# Substitutions in a minibinder against a glyoxalase-family protein

The target is a glyoxalase/fosfomycin resistance/dioxygenase domain-containing protein from Propionibacteriales.

Target sequence: MSQLTHDIDGDGTQMRTAKDFRLVAINIGVDSNAQLDAACAFWGKVLGAELEDWGSPSRQVVLGKGEAVGFLNIRVRSADEPHFGHTSAFGLGVVGLDETHGRALAAGATEHYPPTDGENMPRHSLIEDSVGNRVVLWEGSR

Starting minibinder sequence: MVDITLEELKEFLRKLLKKLGVNVKRIEDYGASLFAYDEDDNYIKINLSIFDGKLYVTFEYKGKVYPVQVV

In silico complex, binder last:
């Protein structure tokens, strides 16, 4: 379990029984406060939302609405966390894929491929953020 | 709400990764991500996304990104 910034018992990230699971947080690790500021500027542009200060050295934004609420959390690495900040590939459902993809490119993302129609899957694209995470942007309807 | 249990998701991932040549020893759940370990404790980080009532997983293996809709 990476960092939880909400009480598991107390807000929209409440645990559910055996047929349910919840997205809690996507963690992005950086190596300095300068890198934190840059990553937050990038992701703020991509998501159209300012990342809130959750205590130095961490910033966070709420992802989703209703019961499927989670967080994008960007944090300066602790030396004691061997998995934290590992570059990875993750996905985000977005409303207005072409606009979001465009904001990502304007914010400096590397484009791996543009929005692509899928036969049995939603339209999606692939970008790379400032720290090397490869991010699938899925077109959502909400 | 996504209509799949954690154990069903783990079984889906075991089958998917087996098709890629990965024999999963165990899968650890960290909320937004699952870590699938092979017999040598190498791992693949599998990130979850939920939107529009559907569950997606995204991971990288041997340089390729796999965007997969689970349900």
């Amino acid at each position: 379990m990476s960092q939880l910034t909400h009480d598991i018992d107390g807000d929209g990230t409440q645990m559910r029984t055996a047929k349910d699971f919840r997205l809690v947080a996507i963690n992005i690790g950086v190596d300095s406060n300068a890198q934190l500021d840059a990553a937050c500027a990038f992701w703020g542009k991509v998501l159209g939302a300012e990342l809130e200060d959750w205590g130095s050295p961490s910033r966070q934004v709420v992802l989703g609405k209703g019961e499927a609420v989670g967080f994008l959390n960007i944090r300066v690495r602790s030396a004691d966390e061997p998995h934290f900040g590992h570059t990875s590939a993750f996905g985000l459902g977005v409303v207005g894929l072409d606009e979001t993809h465009g904001r990502a490119l304007a914010a400096g993302a590397t484009e791996h491929y543009p929005p692509t129609d899928g036969e049995n899957m939603p339209r999606h694209s692939l970008i790379e953020d400032s720290v090397g995470n490869r991010v699938v942007l899925w077109e959502g309807s909400r | 709400m996504v209509d799949i249990t954690l154990e069903e998701l783990k079984e889906f991932l075991r089958k998917l990764l087996k098709k890629l040549g990965v024999n999963v020893k165990r899968i650890e759940d960290y909320g937004a991500s699952l870590f699938a370990y092979d017999e040598d404790d190498n791992y693949i980080k599998i990130n979850l996304s939920i939107f529009d009532g559907k569950l997606y997983v995204t991971f990288e293996y041997k340089g390729k990104v796999y965007p997969v809709q689970v349900v």

However plausible they look, all structures and binding effects described here were computed, not measured.

## Mutant 1: positions 48, 55 and 69

Taken as a whole, the mutant with Leu48 to Gln, Leu55 to Ala and Gln69 to His was predicted to bind less tightly than the starting design. Both binder leucines, on neighbouring strands, had rested against target Phe21, while Gln69 only grazed the target's Asn120 to Pro122 loop. The mutant could not be placed reliably on the target and was dropped. Losing hydrophobic surface around Phe21 was a plausible cause, though no single substitution could be blamed.

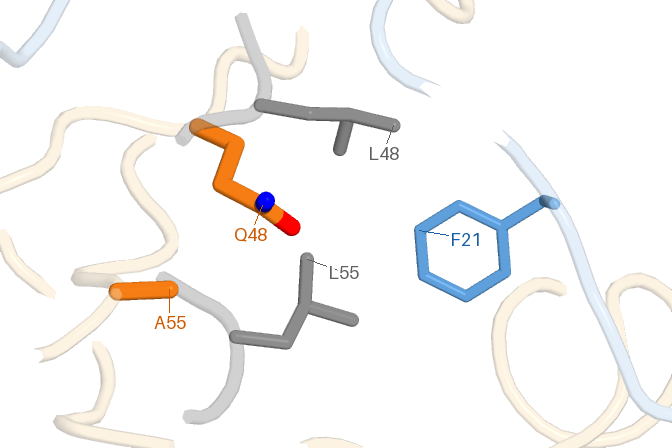
Leu48 to Gln and Leu55 to Ala near target Phe21, overlaid on the earlier pose, with old side chains gray, new ones orange and target residues blue. Each close-up shows one of several predicted models, with close polar atoms joined by dashes; the text counts only contacts that most of the models share.

## Mutant 2: positions 4, 37 and 60

Once Ile4 to Glu, Tyr37 to Asn and Glu60 to Gly were made, binding was expected to decrease relative to the starting design, which was retained. In the binder, Ile4 had contacted target Phe21, Tyr37 had brushed target His83, and Glu60 had formed a salt bridge with target Arg134. No dependable complex emerged. Putting a charge beside an aromatic ring or deleting the salt bridge could each have contributed.

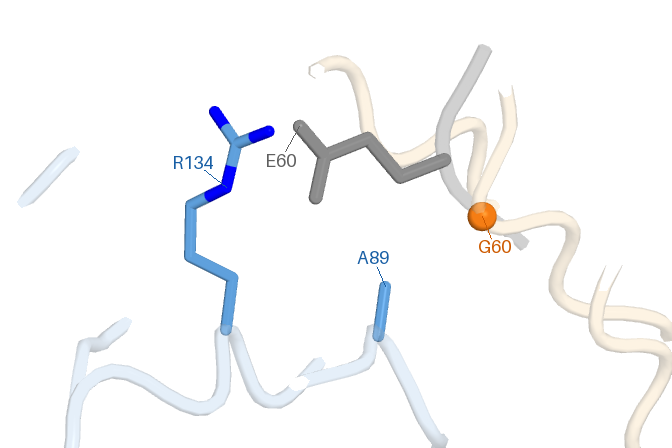
Glu60 to Gly, overlaid on the earlier pose, with target Ala89 and Arg134.

## Mutant 3: position 55

Relative to the starting design, Leu55 to Met seemed to disfavor complex formation in the predictions, and it was discarded. Leu55, on the binder's fourth strand, had lain against target Phe21; with methionine, the binding arrangement was uncertain. Since both side chains are hydrophobic, leucine's branched, less flexible shape may have mattered.

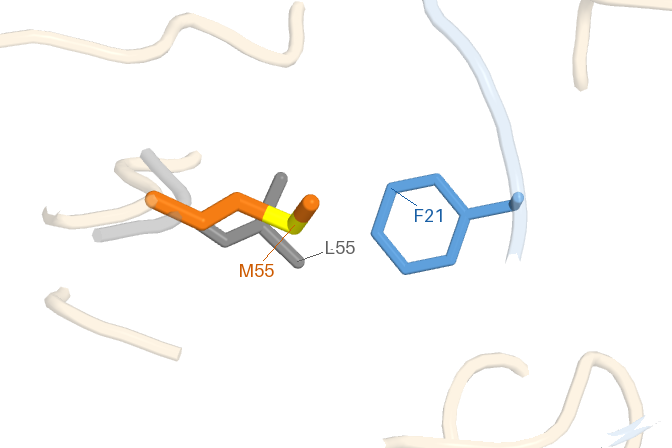
Leu55 to Met, overlaid on the earlier pose, beside target Phe21.

## Mutant 4: positions 52, 60 and 68

Swapping in Asp52 to Glu, Glu60 to Asp and Val68 to Ala gave a binder predicted to be weaker, so the starting design stayed. Binder Asp52 had hydrogen-bonded to target Ser141, Glu60 had paired with target Arg134, and Val68 had only skimmed target Trp138. The new contacts could not be established. Both acidic positions kept their charge, so altered reach was one possible explanation, although the valine substitution could not be excluded.

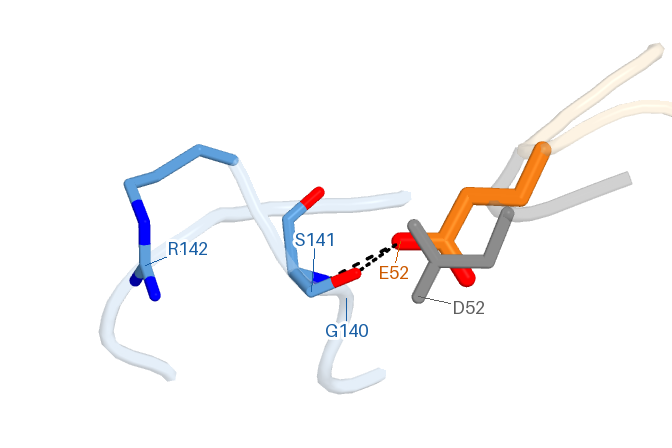
Asp52 to Glu with target Gly140, Ser141 and Arg142.

## Mutant 5: position 58

Within the binder, Thr58 to Val greatly increased predicted affinity, making this mutant the best design so far. From the fourth strand, threonine had sat against target Ala89, Phe90 and Val136. Valine kept those partners and added target Trp138.

The two side chains have nearly the same shape, but valine carries a methyl in place of a hydroxyl. That probably spared the cost of burying a polar group on a hydrophobic patch. Elsewhere, binder Asp3 gained a salt bridge to target Lys19, while binder Leu6 and Pro67 met target Phe21 and Met121, respectively.

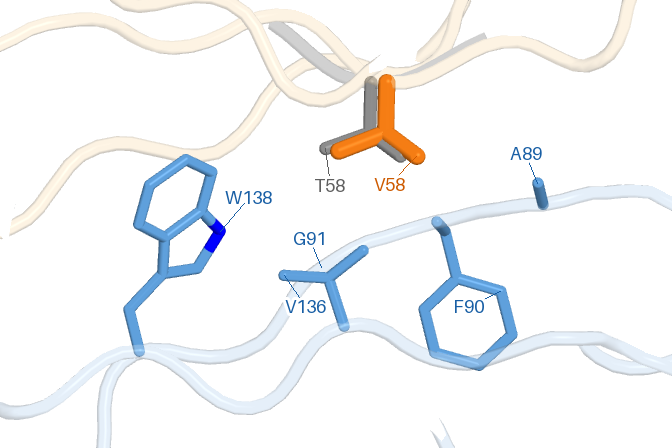
Thr58 to Val with target Ala89, Phe90, Val136 and Trp138.

## Mutant 6: position 45

The binder with Lys45 to Glu was expected to bind far less avidly than the best design so far and was set aside. Lys45, on the third strand, had leaned on target Ser88, and the mutant lacked a trustworthy placement. The substitution reversed a charge, but that uncharged partner did not explain so large a loss.

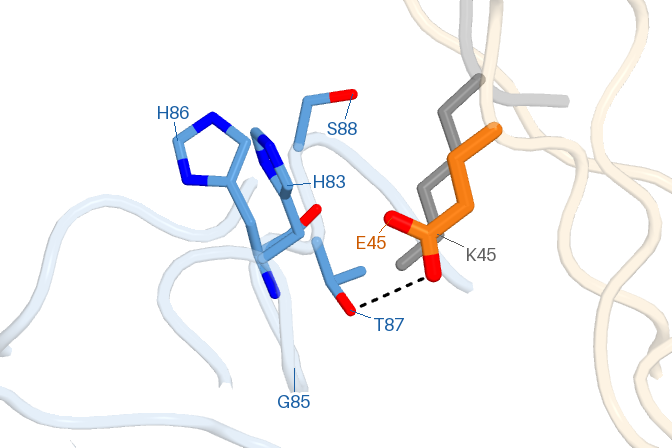
Lys45 to Glu with target His83, His86 and Ser88.

## Mutant 7: positions 6, 32 and 43

Taken together, Leu6 to Tyr, Ala32 to Leu and Tyr43 to Arg were predicted to make binding much less tight, and none was kept. Binder Leu6 had contacted target Phe21 and made a backbone hydrogen bond to target Asp20. Binder Ala32 had lightly touched target Leu23 and Ala25, and binder Tyr43 had lain against target His83. With no reliable complex to inspect, crowding and the loss of an aromatic contact both remained possible.

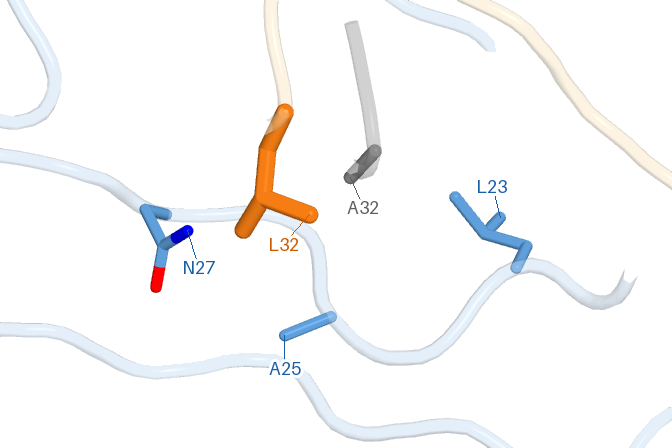
Ala32 to Leu with target Leu23, Ala25 and Asn27.

## Mutant 8: position 58

Once Val58 to Ala was made, binding was expected to fall sharply relative to the best design so far, so valine stayed. It had spanned target Ala89, Phe90, Val136 and Trp138, whereas the alanine mutant found no convincing fit. Being nonpolar was apparently insufficient: alanine was probably too small to fill the space.

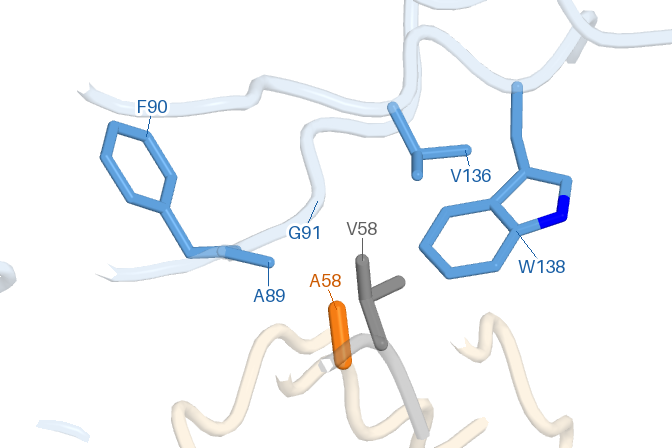
Val58 to Ala with target Ala89, Phe90, Val136 and Trp138.

## Mutant 9: position 47

Relative to the best design so far, Asn47 to Gln strongly disfavored the modelled complex and was dropped. From the binder's third strand, Asn47 had hydrogen-bonded to target Ser88 and the backbone of target Ala89, while touching target Phe90. The mutant's position was unresolved. Glutamine offers the same amide one carbon farther out, which may have spoiled the hydrogen-bond geometry.

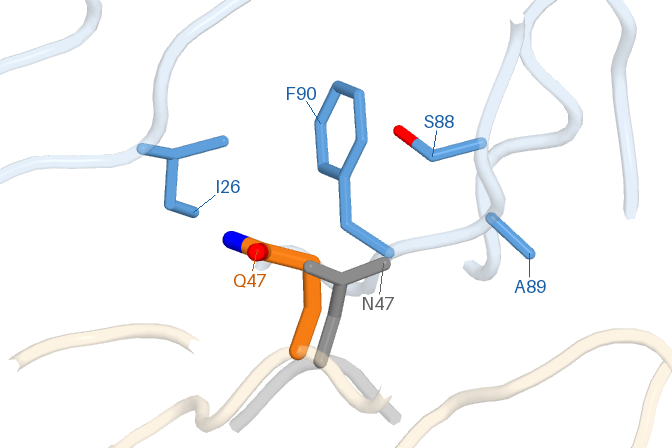
Asn47 to Gln with target Ile26, Ser88, Ala89 and Phe90.

## Mutant 10: positions 47, 58 and 63

With Asn47 to Phe, Val58 to Ile and Gly63 to Glu swapped in, the binder ended up much weaker in the predictions and was discarded. It had no well-defined place on the target. Phenylalanine could not supply Asn47's side-chain hydrogen bonds, isoleucine added bulk at the hydrophobic patch, and glutamate may have strained the loop where Gly63's backbone had bonded to target Arg134. Their effects could not be separated.

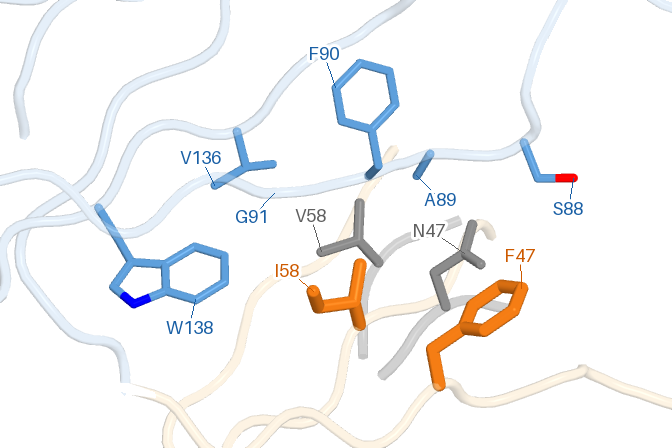
Val58 to Ile and Asn47 to Phe with target Ser88, Phe90, Val136 and Trp138.

## Mutant 11: position 32

Within the binder, Ala32 to Tyr decreased predicted affinity and was not kept. The loop alanine had scarcely reached target Leu23 and Ala25; tyrosine settled against both and against target Val24, while binder Ser49 met target Trp138. However, binder Asp3 lost its salt bridge to target Lys19, and binder Lys45 lost its contact with target Ser88. The local gains may have been outweighed by those losses elsewhere.

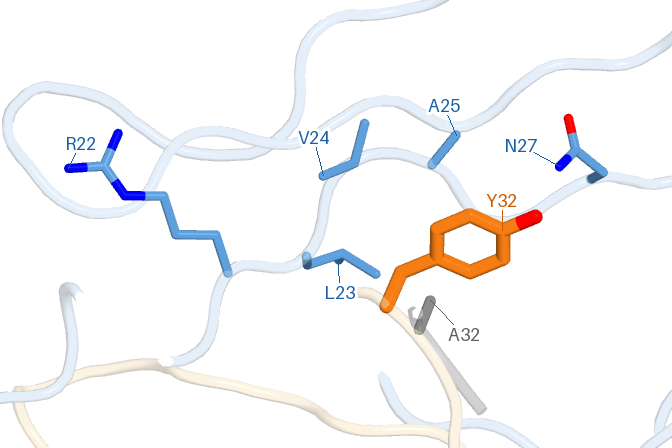
Ala32 to Tyr with target Leu23, Val24 and Ala25.

## Mutant 12: position 3

The binder with Asp3 to Glu was predicted to bind far less avidly than the best design so far, so aspartate stayed. Asp3, near the binder's N-terminus, had formed a salt bridge with target Lys19, and the mutant yielded no credible complex. Glutamate could in principle pair with lysine too, so the contacts left the size of this loss unexplained.

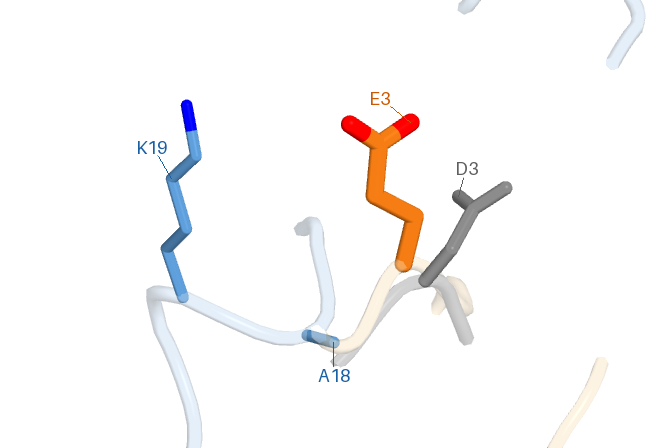
Asp3 to Glu with target Ala18 and Lys19.

## Mutant 13: position 51

Taken alone, Phe51 to Tyr gave a mutant predicted to bind much less tightly, and it was dropped. Phe51, on the binder's third strand, had nestled against target Gly93, Trp138 and Gly140. The tyrosine mutant could not be positioned with confidence. Glycines let a ring approach the backbone closely, perhaps leaving little room for an added hydroxyl.

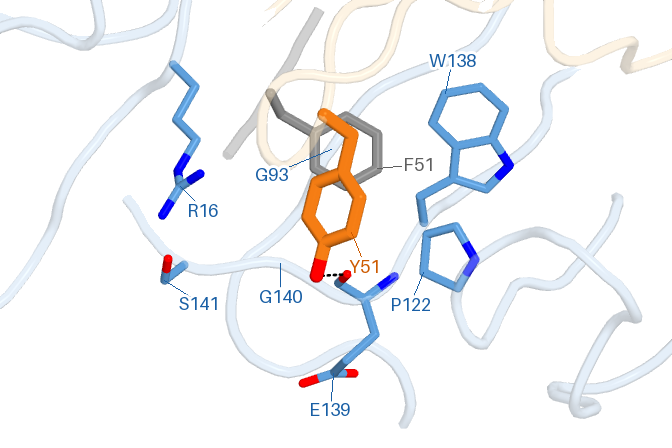
Phe51 to Tyr with target Gly93, Pro122, Trp138 and Gly140.

## Mutant 14: position 56

Once Tyr56 to Phe was made, binding was expected to increase, and this mutant became the best design so far. The ring, on the fourth strand, contacted target Pro122 and Trp138 both before and after, while binder Gln69 gained a contact with target Met121. Tyrosine's hydroxyl had made no hydrogen bond to the target, so removing it plausibly suited these largely nonpolar neighbours.

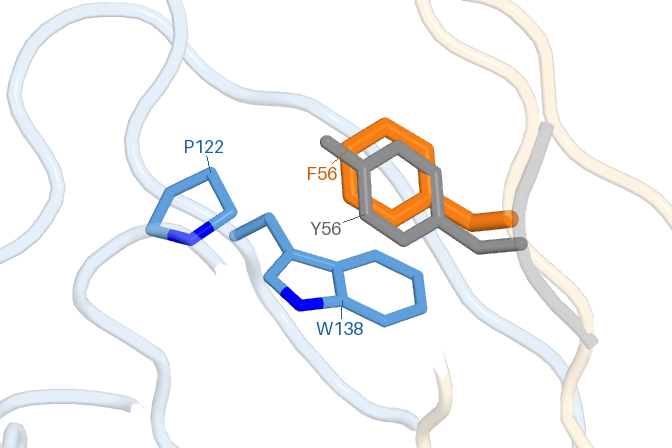
Tyr56 to Phe with target Pro122 and Trp138.

## Mutant 15: position 51

Relative to the best design so far, now carrying Phe56, Phe51 to Tyr was predicted to strongly disfavor complex formation. Binder Phe51 had still lain against target Gly93, Trp138 and Gly140, and tyrosine again left the placement uncertain. Removing the hydroxyl at position 56 had apparently not made one acceptable here, so Phe51 stayed.

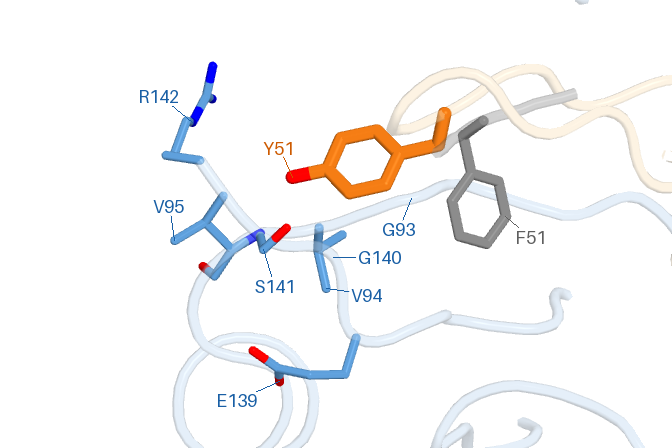
Phe51 to Tyr with target Gly93, Val94, Glu139 and Gly140.

## Mutant 16: position 58

Swapping in Val58 to His left a binder predicted to be much weaker, and valine was retained. No dependable arrangement replaced valine's fit against target Ala89, Phe90, Val136 and Trp138. Histidine is both larger and more polar, and either property could have conflicted with this patch.

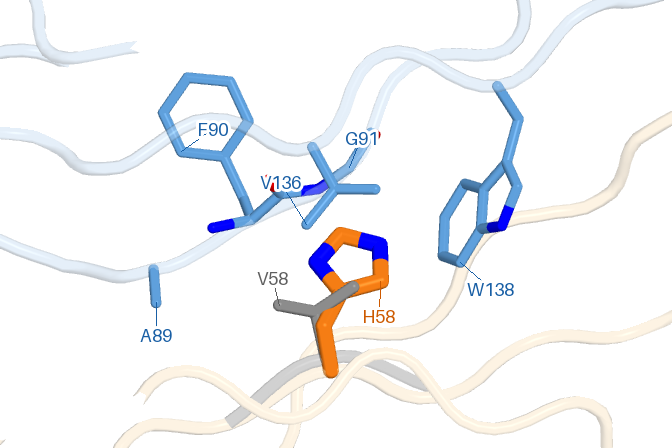
Val58 to His, overlaid on the earlier pose, with target Ala89, Phe90, Val136 and Trp138.

## Mutant 17: position 52

Within the binder, Asp52 to Asn greatly decreased computed affinity and was discarded. The loop aspartate had touched target Gly140 and hydrogen-bonded to both the backbone and side chain of target Ser141. The mutant's contacts were indeterminate. Asparagine preserves size but loses the charge and replaces an acceptor oxygen with a donor group, which may have disrupted those bonds.

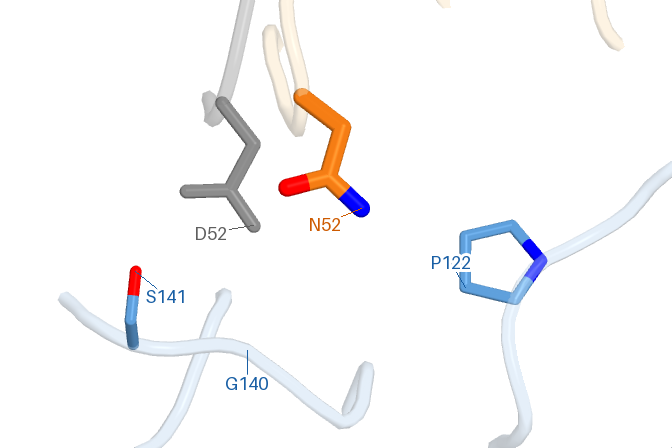
Asp52 to Asn with target Pro122, Gly140 and Ser141.

## Mutant 18: positions 31, 45 and 49

The binder with Gly31 to Asp, Lys45 to Glu and Ser49 to Thr was expected to bind more avidly, and it became the best design so far. Where Gly31 had grazed target Arg22, Asp31 hydrogen-bonded to target Asn27. Glu45 exchanged lysine's faint contact with target Ser88 for a hydrogen bond to target His86. Thr49 rested against target Gly91, replacing serine's hydrogen bond to that residue's backbone.

Binder Phe35, Leu48 and Ile50 gained contacts with target His83, Leu23 and Arg16, respectively. Meanwhile, binder Asn47 lost its bond to target Ser88, and target Arg134 lost its bond to binder Gly63 and its close packing with binder Glu60, though the salt bridge survived.

Lys45 to Glu alone had been strongly disfavored in an earlier design, so its effect may have depended on context. None of the three substitutions could be credited individually.

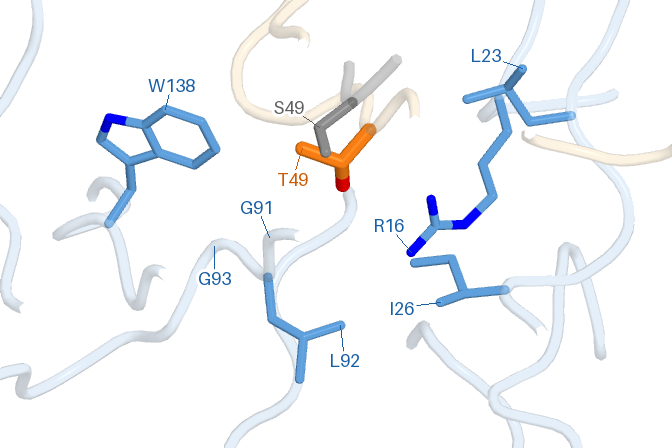
Ser49 to Thr with target Leu23, Gly91 and Trp138.

## Mutant 19: positions 2, 6 and 58

Taken together, Val2 to Ile, Leu6 to Arg and Val58 to His were predicted to make binding far less tight, and none was kept. Binder Val2 had paired backbone to backbone with target Thr17 and Lys19, Leu6 had contacted target Asp20 and Phe21, and Val58 had filled the hydrophobic patch. No reliable complex was found. Histidine at position 58 had already been damaging alone and may have sufficed, leaving the other two effects unknown.

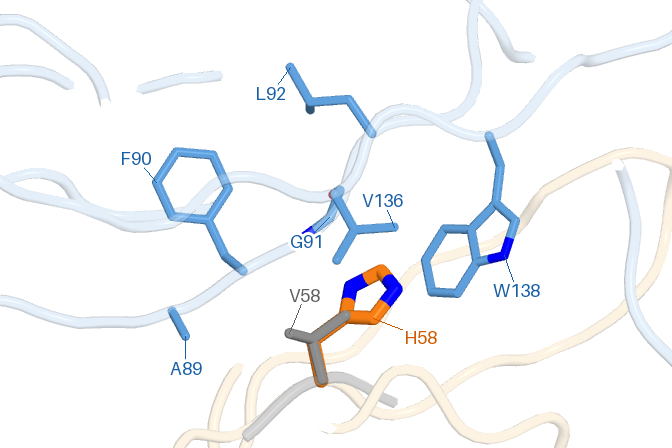
Val58 to His, overlaid on the earlier pose, with target Phe90, Leu92, Val136 and Trp138.

## The final design

Mutant 18 was the best overall and was predicted to bind far better than the starting design. It carried Thr58 to Val, Tyr56 to Phe, Gly31 to Asp, Lys45 to Glu and Ser49 to Thr.

Final sequence: MVDITLEELKEFLRKLLKKLGVNVKRIEDYDASLFAYDEDDNYIEINLTIFDGKLFVVFEYKGKVYPVQVV

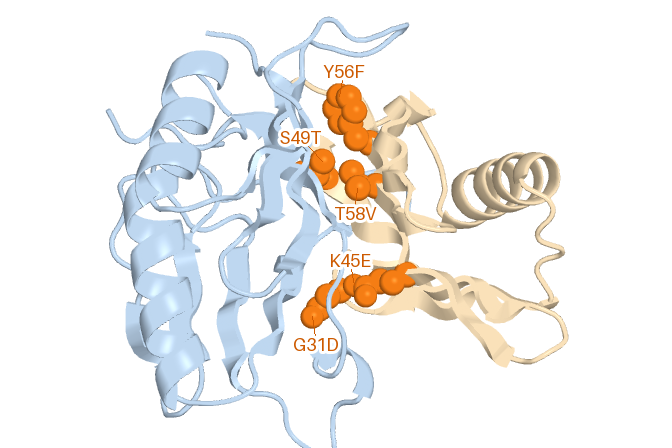
The whole final complex, with the target pale blue, the binder pale orange and side chains that differ from the start as orange spheres.

## What this target wants from a binder

The predictions favored closely fitted, nonpolar side chains around target Trp138. At binder position 58, valine was preferred to polar threonine, small alanine and bulky, polar histidine. At binder positions 51 and 56, phenylalanine was preferred to tyrosine.

Around that core, they favored short polar side chains on the binder: Asn47 against the backbone of target Ala89, Asp52 against target Ser141 and Asp3 against target Lys19. Binder Asp31, Glu45 and Thr49 were favored as a set, and leucine was preferred to methionine at position 55. The best model also kept hydrophobic Ile4 and Leu6 on target Phe21 and acidic Glu60 opposite target Arg134, although these were changed only in combinations.

The predictions argued against adding polar groups to the core, lengthening binder Asp3 or Asn47, neutralizing Asp52, or placing a large side chain at position 32, where extra contacts came with losses elsewhere.